A binder for this site on the PTS EIIA type-2 domain-containing protein from Lactobacillales had to cover exposed nonpolar side chains while satisfying the polar groups interspersed among them. The starting design, a 65-residue minibinder, approached the site mainly with its second helix. All structures and outcomes described here were computed, and none was tested experimentally.

Target sequence: MISEMFKEDLIDLDVIVSDEAQLFDLIGMRVIEKGVAELGYIAGLEKRELSYPTGLQFPEVSVAFPHVDSKYIKEPFIYIARNSGVLDIRQMGDAAEMSARDFLFLGIKDGSKQSQLLANMMAAFQDSGFVNKFKNVTTKEEMYDLVVSRFEE

Starting binder sequence: MTIRERAEEAARELGRRYGRSERDVMALFRDALMLKDFGFSEEEIREALADEYGENVDDYWEIVR

Computed backbone of the complex, before any changes:
């Protein structure tokens, strides 16, 4: 279940970094320390994002979805990070400049079977009602409840 | 022109052609981009999007090529 990939301790709404590389180092170390990702995860994120950026501009929010080859994933997870300011990133598909402060780090072990998970995530960020709540939550507990509720059904 | 700008232009035309809102056409475009990024084949993407968005998914796929 996609809802099982979220955990309160995999949410940080108070990140303060100045660029994407710092964010990847910070969040990457956390997921490695929690035992859900392999030691090569950070380098994999950096290399992949450089070649295949993951930013998307939805109608009411911009979000990036950093992810890596499944060989770097020990346990499935989604880590939610919100930075205090927007970070310069690149758009999925053409690497056009964009910015975002919300990042969903995806730990997916079998991407070939995850089309429904990906579609459900995309539908949530297309939905004005969900996005309004997503943007206005301020605690990891509130964020956890929101995403679990959205994706259980 | 960026892929997003191309998609927005195409969404206006496809929306007029098929009676869909530009917002909904752009959602399909983002879905296709994400699935392509995860390495799904063109056939797998078409099947996934056809079930959700109906006919003419091929026009949307051409935008993300």
């Amino acid at each position: 279940m996609i809802s099982e990939m979220f955990k309160e301790d995999l949410i940080d709404l108070d990140v303060i970094v100045s660029d994407e590389a710092q964010l990847f180092d910070l969040i990457g170390m956390r997921v490695i320390e929690k035992g859900v990702a392999e030691l090569g995860y950070i380098a994999g994120l950096e290399k992949r994002e450089l070649s295949y950026p993951t930013g998307l501009q939805f109608p009411e929010v911009s979000v990036a979805f950093p992810h890596v080859d499944s060989k770097y994933i020990k346990e499935p997870f989604i880590y939610i990070a919100r930075n205090s300011g927007v970070l310069d990133i690149r758009q999925m598909g053409d690497a056009a400049e964009m910015s975002a402060r919300d990042f969903l780090f995806l730990g997916i072990k079998d991407g070939s079977k995850q089309s429904q998970l990906l579609a459900n995530m995309m539908a949530a960020f297309q939905d004005s009602g969900f996005v309004n709540k997503f943007k206005n939550v301020t605690t990891k507990e509130e964020m956890y409840d929101l995403v679990v509720s959205r994706f259980e059904e | 022109m960026t892929i997003r700008e191309r998609a927005e232009e195409a969404a206006r035309e496809l929306g007029r052609r098929y009676g869909r809102s530009e917002r909904d056409v752009m959602a399909l475009f983002r879905d296709a981009l994400m699935l392509k990024d995860f390495g799904f084949s063109e056939e797998e993407i078409r099947e996934a999007l056809a079930d959700e968005y109906g006919e003419n998914v091929d026009d949307y796929w051409e935008i993300v090529r």

Each round modified the parent sequence, meaning the best design so far. Substituted residues belong to the binder, and their contact partners to the target.

## Round 1

D31F and D37K altered helix 2. D31 had grazed M122, while D37 had formed a salt bridge with R48, hydrogen-bonded to H67 and packed against M92. The variant was predicted to bind less well and could not be placed reliably. Lysine may have been repelled by R48, although the added bulk at 31 could also have contributed.

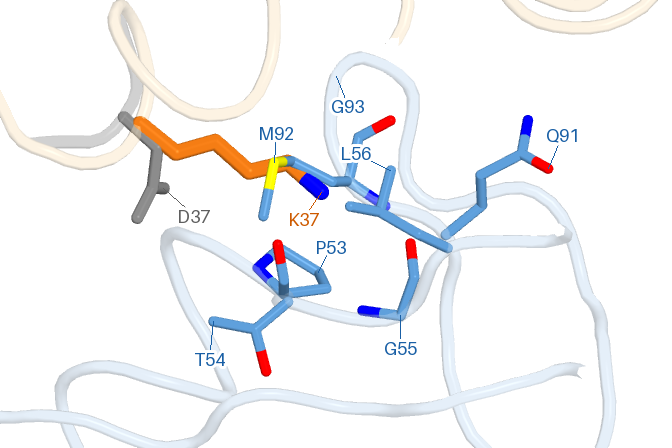
D37K overlaid on the parent pose near target P53, T54 and M92, with the old side chain gray, the new one orange and target residues blue. Each close-up shows one of several predicted models, with close polar atoms joined by dashes; the discussion ignores those that don't recur across predictions.

## Round 2

R4Q replaced a helix 1 arginine lying against Q57, and M34S a helix 2 methionine nestled among F65, M92, L118 and M122. The variant behaved as a compromised binder in the prediction, with no dependable orientation. Serine was probably too small and polar for this hydrophobic patch, though its effect was not isolated.

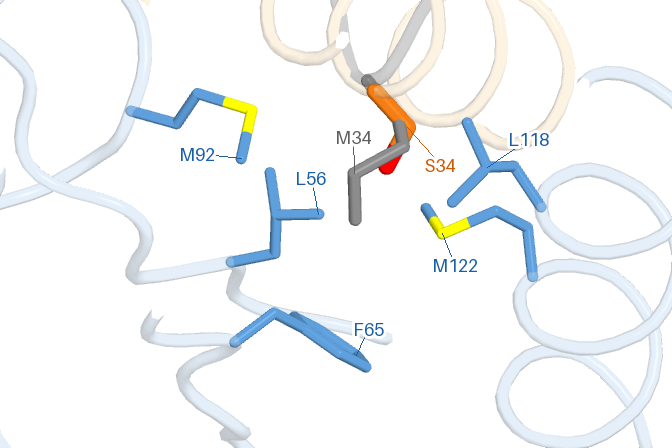
M34S overlaid on the parent pose beside target F65, M92, L118 and M122.

## Round 3

T2Y, A27N, L35I and F38T were combined. T2 had brushed D94, A27 had met Q126, L35 had covered S115 and L118, and F38 had sat among H67, L106, I108 and L118. The modelled complex was less tight than the parent's, and its geometry was uncertain. Threonine at 38 may have left a largely nonpolar pocket underfilled.

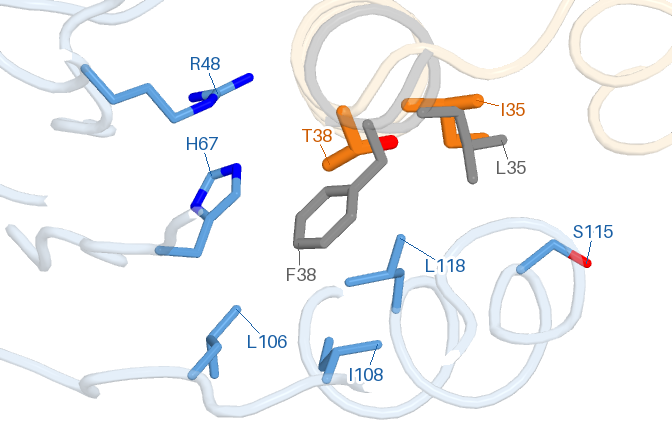
F38T and L35I overlaid on the parent pose near target H67, I108, S115 and L118.

## Round 4

R30A and L35Y changed helix 2. R30 had packed against F58 and hydrogen-bonded to Q126 and the Q57 backbone, while L35 had contacted S115 and L118. Predicted binding was poorer, and no clear arrangement emerged. Alanine could not reproduce the arginine's bridging bonds, and tyrosine may have crowded the target helix.

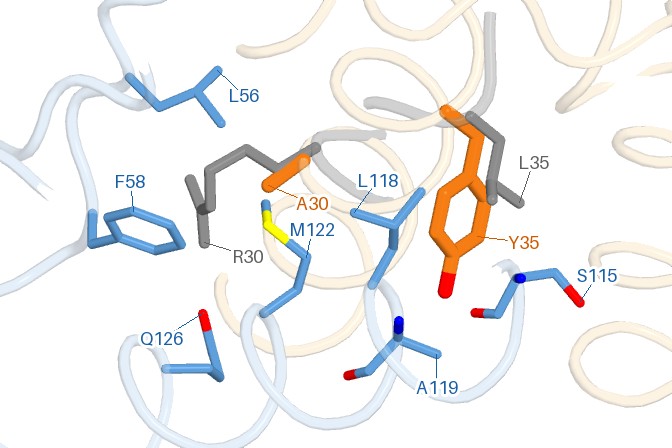
R30A and L35Y overlaid on the parent pose near target F58, L118 and Q126.

## Round 5

I3P and F38Y were paired. I3 had rested on G93 and D94, bonding to the latter through its backbone, and F38 had occupied the pocket by L106 and I108. The variant was computed to be a weaker binder, without a trustworthy placement. Proline lacks a backbone NH, and tyrosine may have buried an unpartnered hydroxyl; either could explain the result.

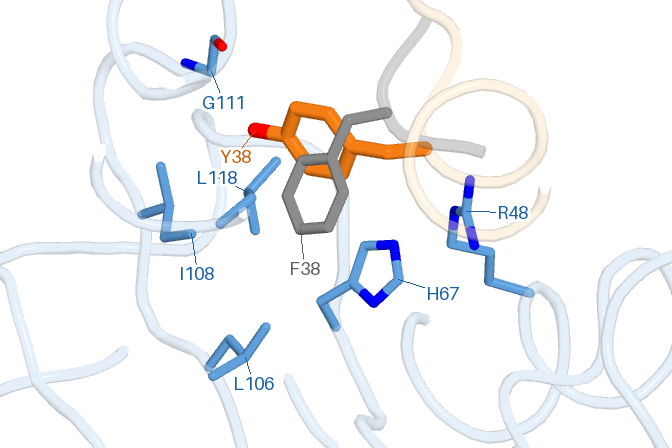
F38Y overlaid on the parent pose among target H67, L106, I108 and L118.

## Round 6

T2M, R23T, A27E and L33T came next. T2 had skimmed D94, R23 had contacted P59 and hydrogen-bonded to Q126 and S128, A27 had faced Q126, and L33 had covered M92. The complex was predicted to be looser, and its structure remained unresolved. Two threonines, which favor helices poorly, may have unsettled helix 2, but no single cause was identifiable.

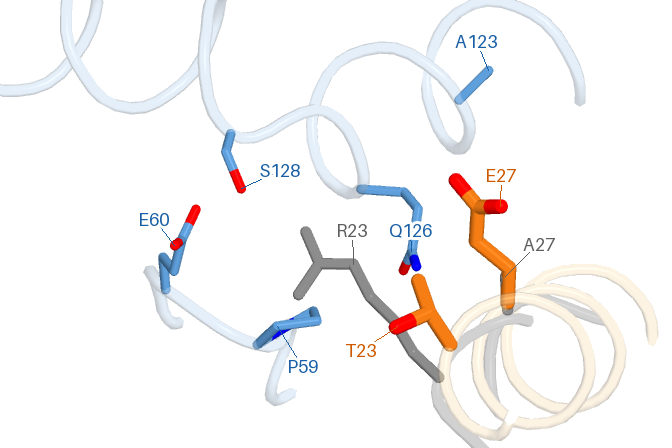
R23T and A27E overlaid on the parent pose near target P59, Q126 and S128.

## Round 7

R4T removed the arginine beside Q57, and F40Y modified a loop residue lying against S112 and S115. The variant was predicted to bind better and became the parent sequence. T4 hydrogen-bonded to Q91 and D94, while Y40 still packed against S115 and bonded to Q114 and the S115 backbone. Both hydroxyls plausibly suited these polar margins, but their contributions were not separated.

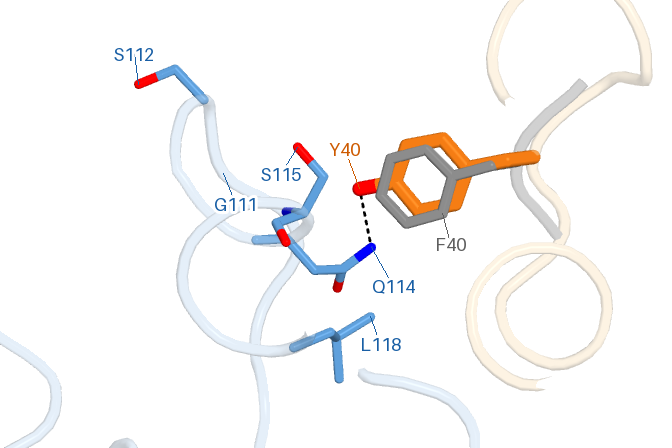
F40Y beside target S112, Q114 and S115.

## Round 8

T2Y, T4S, L33Y and D37I were introduced together. T2 and T4 had bonded to D94, T4 also to Q91; L33 and D37 had packed against M92, with D37 also engaging R48 and H67. The variant behaved as a severely compromised binder in the model and had no credible placement. Isoleucine offered R48 and H67 no polar side chain, one likely cost among several.

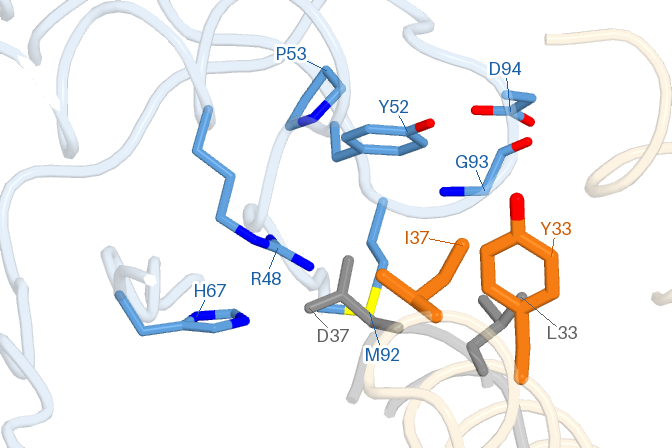
D37I and L33Y overlaid on the parent pose near target R48, H67 and M92.

## Round 9

T4W replaced the threonine bonded to Q91 and D94, and D31T the aspartate just reaching M122. The predicted complex was tighter, and both substitutions were carried forward. W4 packed against L56, Q91 and D94 and hydrogen-bonded to the M92 backbone, while T31 met A119 and M122. Binder E52 gained packing against A119 and A123, and M34 lost L118. The indole probably combined burial with a polar anchor, and threonine may have suited its nonpolar neighbors better than a carboxylate.

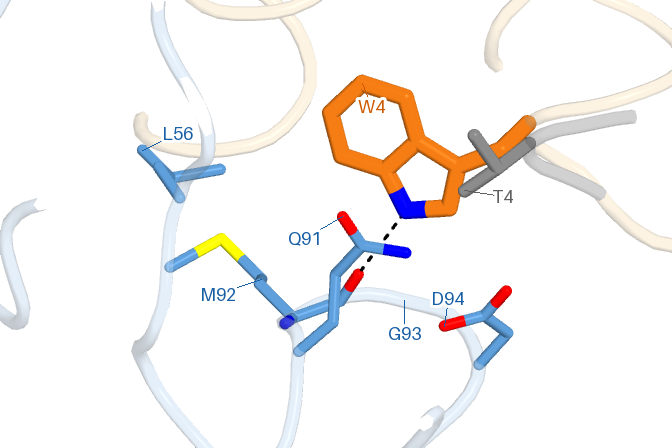
T4W beside target L56, Q91, M92 and D94.

## Round 10

The substitutions were E8L, L33F, F38E and E52R. E8 had lacked a stable partner, L33 had covered M92, F38 had filled its pocket, and binder E52 had bonded to Q116 and contacted A119 and A123. Predicted binding was much worse. L8 stayed unengaged, F33 only grazed M92, and E38 bonded to H67 but lost L106. R52 bonded to N120 yet approached target R150. Charge burial at 38 and repulsion at 52 were both plausible penalties.

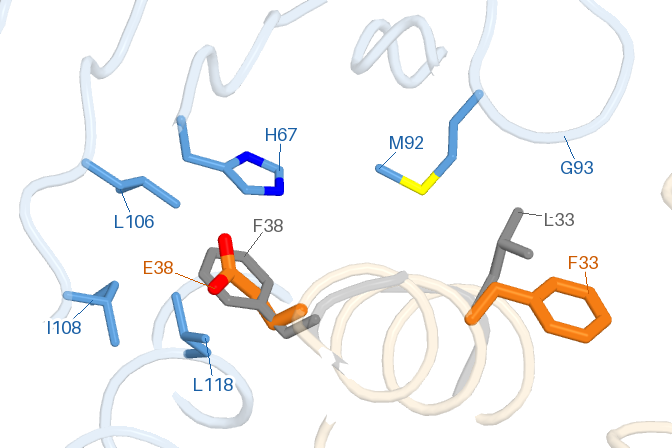
F38E and L33F near target H67, M92, I108 and L118.

## Round 11

T2K, Y40F, A48E and Y53F were tested. Y40 had bonded to the G111 and S115 backbones. The other contacts had been light: T2 with D94, binder A48 with S115, Q116 and A119, and binder Y53 with A119, M122 and A123. The variant was computed to be roughly equivalent to the parent, which was retained. K2 and F53 disengaged, F40 packed without hydrogen bonds, and E48 bonded to S115. M34 regained L118, while E52 lost its packing. Gains and losses may have cancelled.

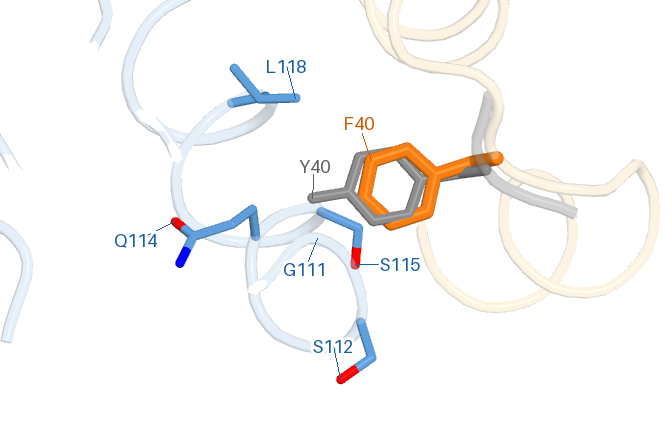
Y40F near target G111, Q114 and S115.

## Round 12

R23K was paired with Y40F. R23 had bonded to Q126 and S128, and Y40 to the G111 and S115 backbones. The modelled complex was about as tight as the parent's, which remained in place. K23 made only glancing contact, and F40 packed against Q114, S115 and L118. A27 and R30 gained contacts with Q126, and binder A48 with S115, perhaps compensating. Neither original side chain's hydrogen bonds appeared essential.

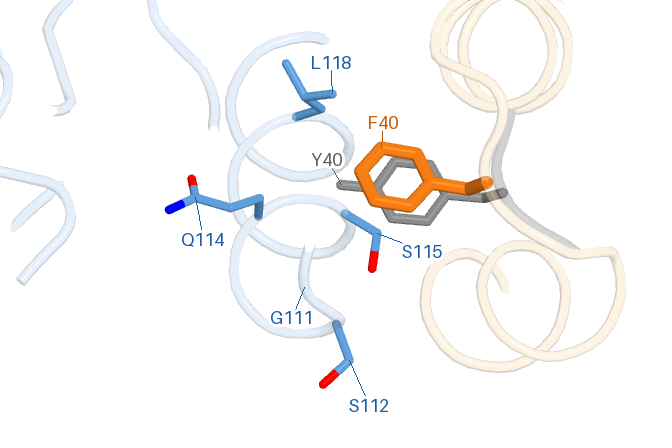
Y40F against target Q114, S115 and L118.

## Round 13

D37E lengthened the aspartate engaging R48 and H67, and E52Y replaced the helix 3 glutamate bonded to Q116. The variant was predicted to bind less well. E37 kept its backbone bond to R48 and its M92 contact but lost the salt bridge and the H67 bond. Binder Y52 packed against A119 and N120 without bonding to Q116, and A27 gained a bond to Q126. Charge alone seemed insufficient at 37, where length probably mattered, although E52Y may have shared responsibility.

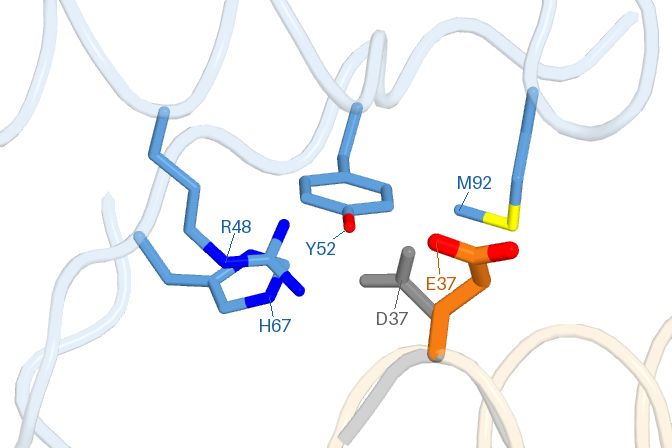
D37E near target R48, Y52, H67 and M92.

## Round 14

R23H and Y40N altered the residues bonded to Q126 and S128 and to the G111 and S115 backbones, respectively. The variant behaved much like the parent in the prediction and was not adopted. H23 packed against P59 and N40 against S115, neither forming hydrogen bonds. A27 bonded to Q126, L33 reached G93, and F38 reached Q114. These peripheral positions appeared tolerant, possibly because neighbors adjusted.

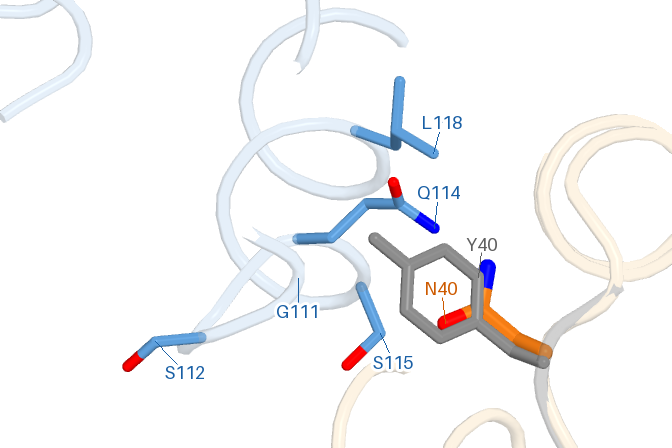
Y40N near target G111, S115 and L118.

## Round 15

W4D replaced the tryptophan spanning L56, Q91 and D94, and R23M the arginine at Q126 and S128. The complex was predicted to be far less tight. D4 only bonded to Q91, M23 kept just a backbone bond to Q126, and I3 gained packing against D94. Since 23 had tolerated lysine and histidine, the likelier cause was the loss of the indole and the arrival of negative charge near target D94.

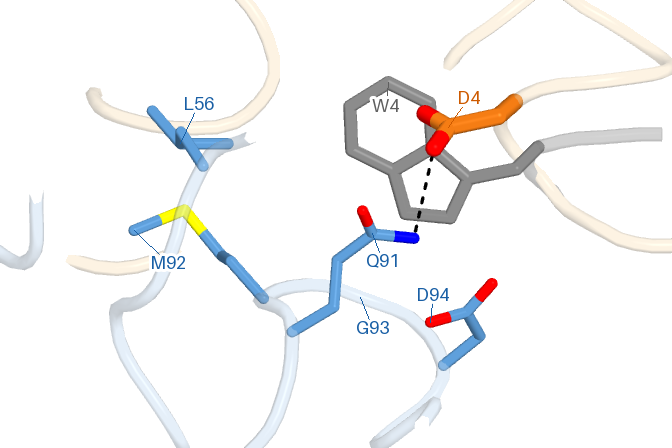
W4D near target L56, Q91, M92 and D94.

## Round 16

T2N, L28V, D37N and F38M were combined. T2 had brushed D94, L28 had made no lasting contact, D37 had engaged R48 and H67, and F38 had occupied the adjacent pocket. Predicted binding improved, and this variant became the parent sequence. N2 and V28 changed little at the interface. N37 exchanged the salt bridge for hydrogen bonding to R48, kept H67 and added the target P53 backbone, while M38 preserved the pocket contacts. A27 and R30 gained contacts with Q126, and E52 bonded to N120. An amide that both donates and accepts hydrogen bonds, beside a flexible hydrophobe, may have fitted better, though no substitution was isolated.

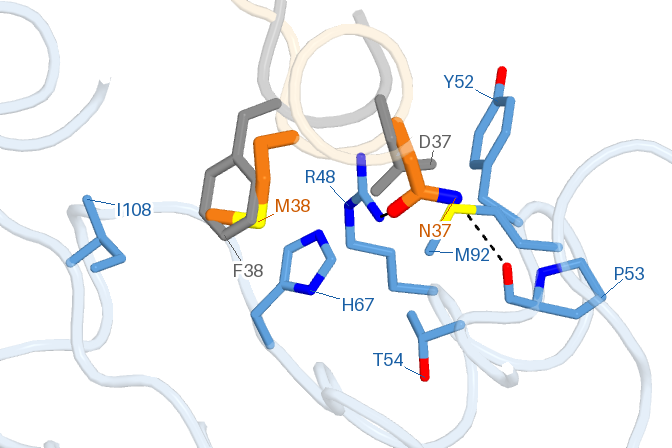
D37N and F38M among target R48, P53, H67 and I108.

## Round 17

D51K replaced a helix 3 aspartate that had grazed Q116, and E55P a loop glutamate without a regular partner. The variant behaved as an improved binder in the model, and both substitutions were kept. K51 packed against Q116, P55 stayed unengaged, and Y40 gained a bond to the S115 backbone. These contacts explained little; loop stiffening or reduced negative charge may have helped.

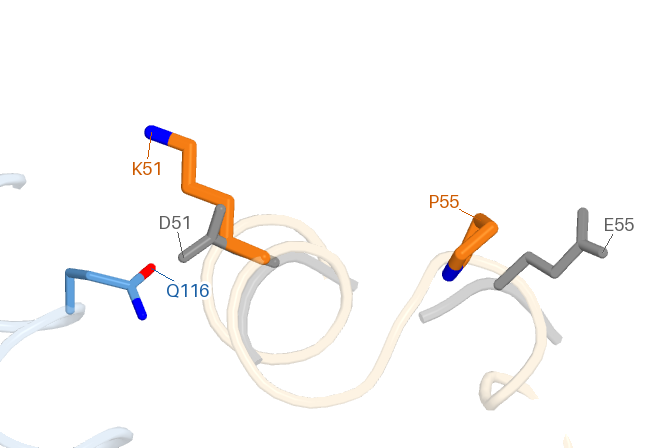
D51K and E55P with target Q116.

## Round 18

L35F and Y40Q changed two residues packed against S115 and L118, with Y40 also bonded to the S115 backbone. The computed complex was much looser than the parent's. F35 extended to A119, and Q40 only bonded to the G111 backbone. The N2 bond to D94, the T31 contact with A119 and the E52 bond to N120 were lost. Because 40 had tolerated asparagine, the larger ring at 35 may have shifted the binder.

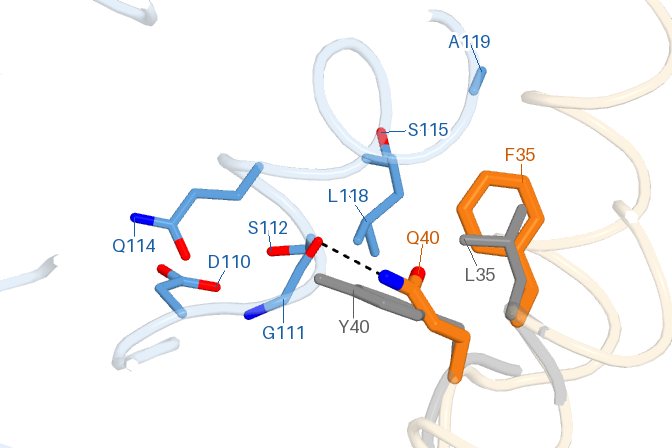
Y40Q and L35F near target G111, S115, L118 and A119.

## Requirements of the site

The round 17 design was the best overall, with a confidently modelled interface and far better predicted binding than the start. It carried T2N, R4W, L28V, D31T, D37N, F38M, F40Y, D51K and E55P.

Final binder sequence: MNIWERAEEAARELGRRYGRSERDVMAVFRTALMLKNMGYSEEEIREALAKEYGPNVDDYWEIVR

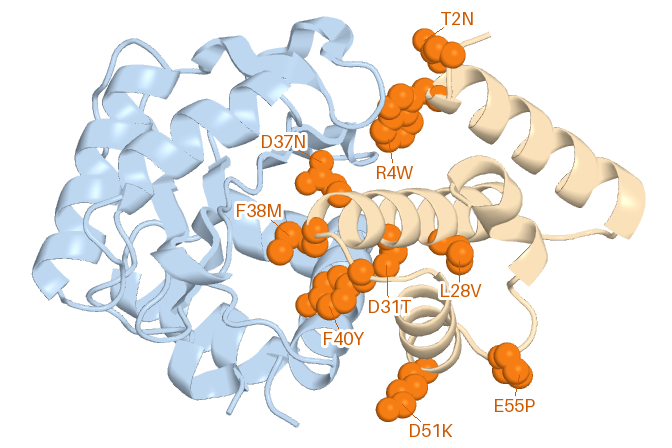
The final complex, with the target pale blue, the binder pale orange and side chains differing from the start as orange spheres.

The predictions favored a nonpolar core on binder helix 2: L33 over target M92, M34 against F65 and M122, L35 against L118, and methionine or phenylalanine at 38 beside L106 and I108. Around it, they favored tryptophan at 4 against L56 and Q91, a small neutral residue at 31, and a short hydrogen-bonding residue at 37, asparagine or aspartate, by target R48 and H67. R30 bridged Q57 and Q126, and binder E52 engaged Q116 and N120. Positions 23 and 40 were more permissive.

The predictions disfavored variants with polar residues at 34 or 38, aromatic rings at 33 or 35, longer or nonpolar residues at 37, or aspartate at 4. Because substitutions always came in groups, each of these preferences remained an inference.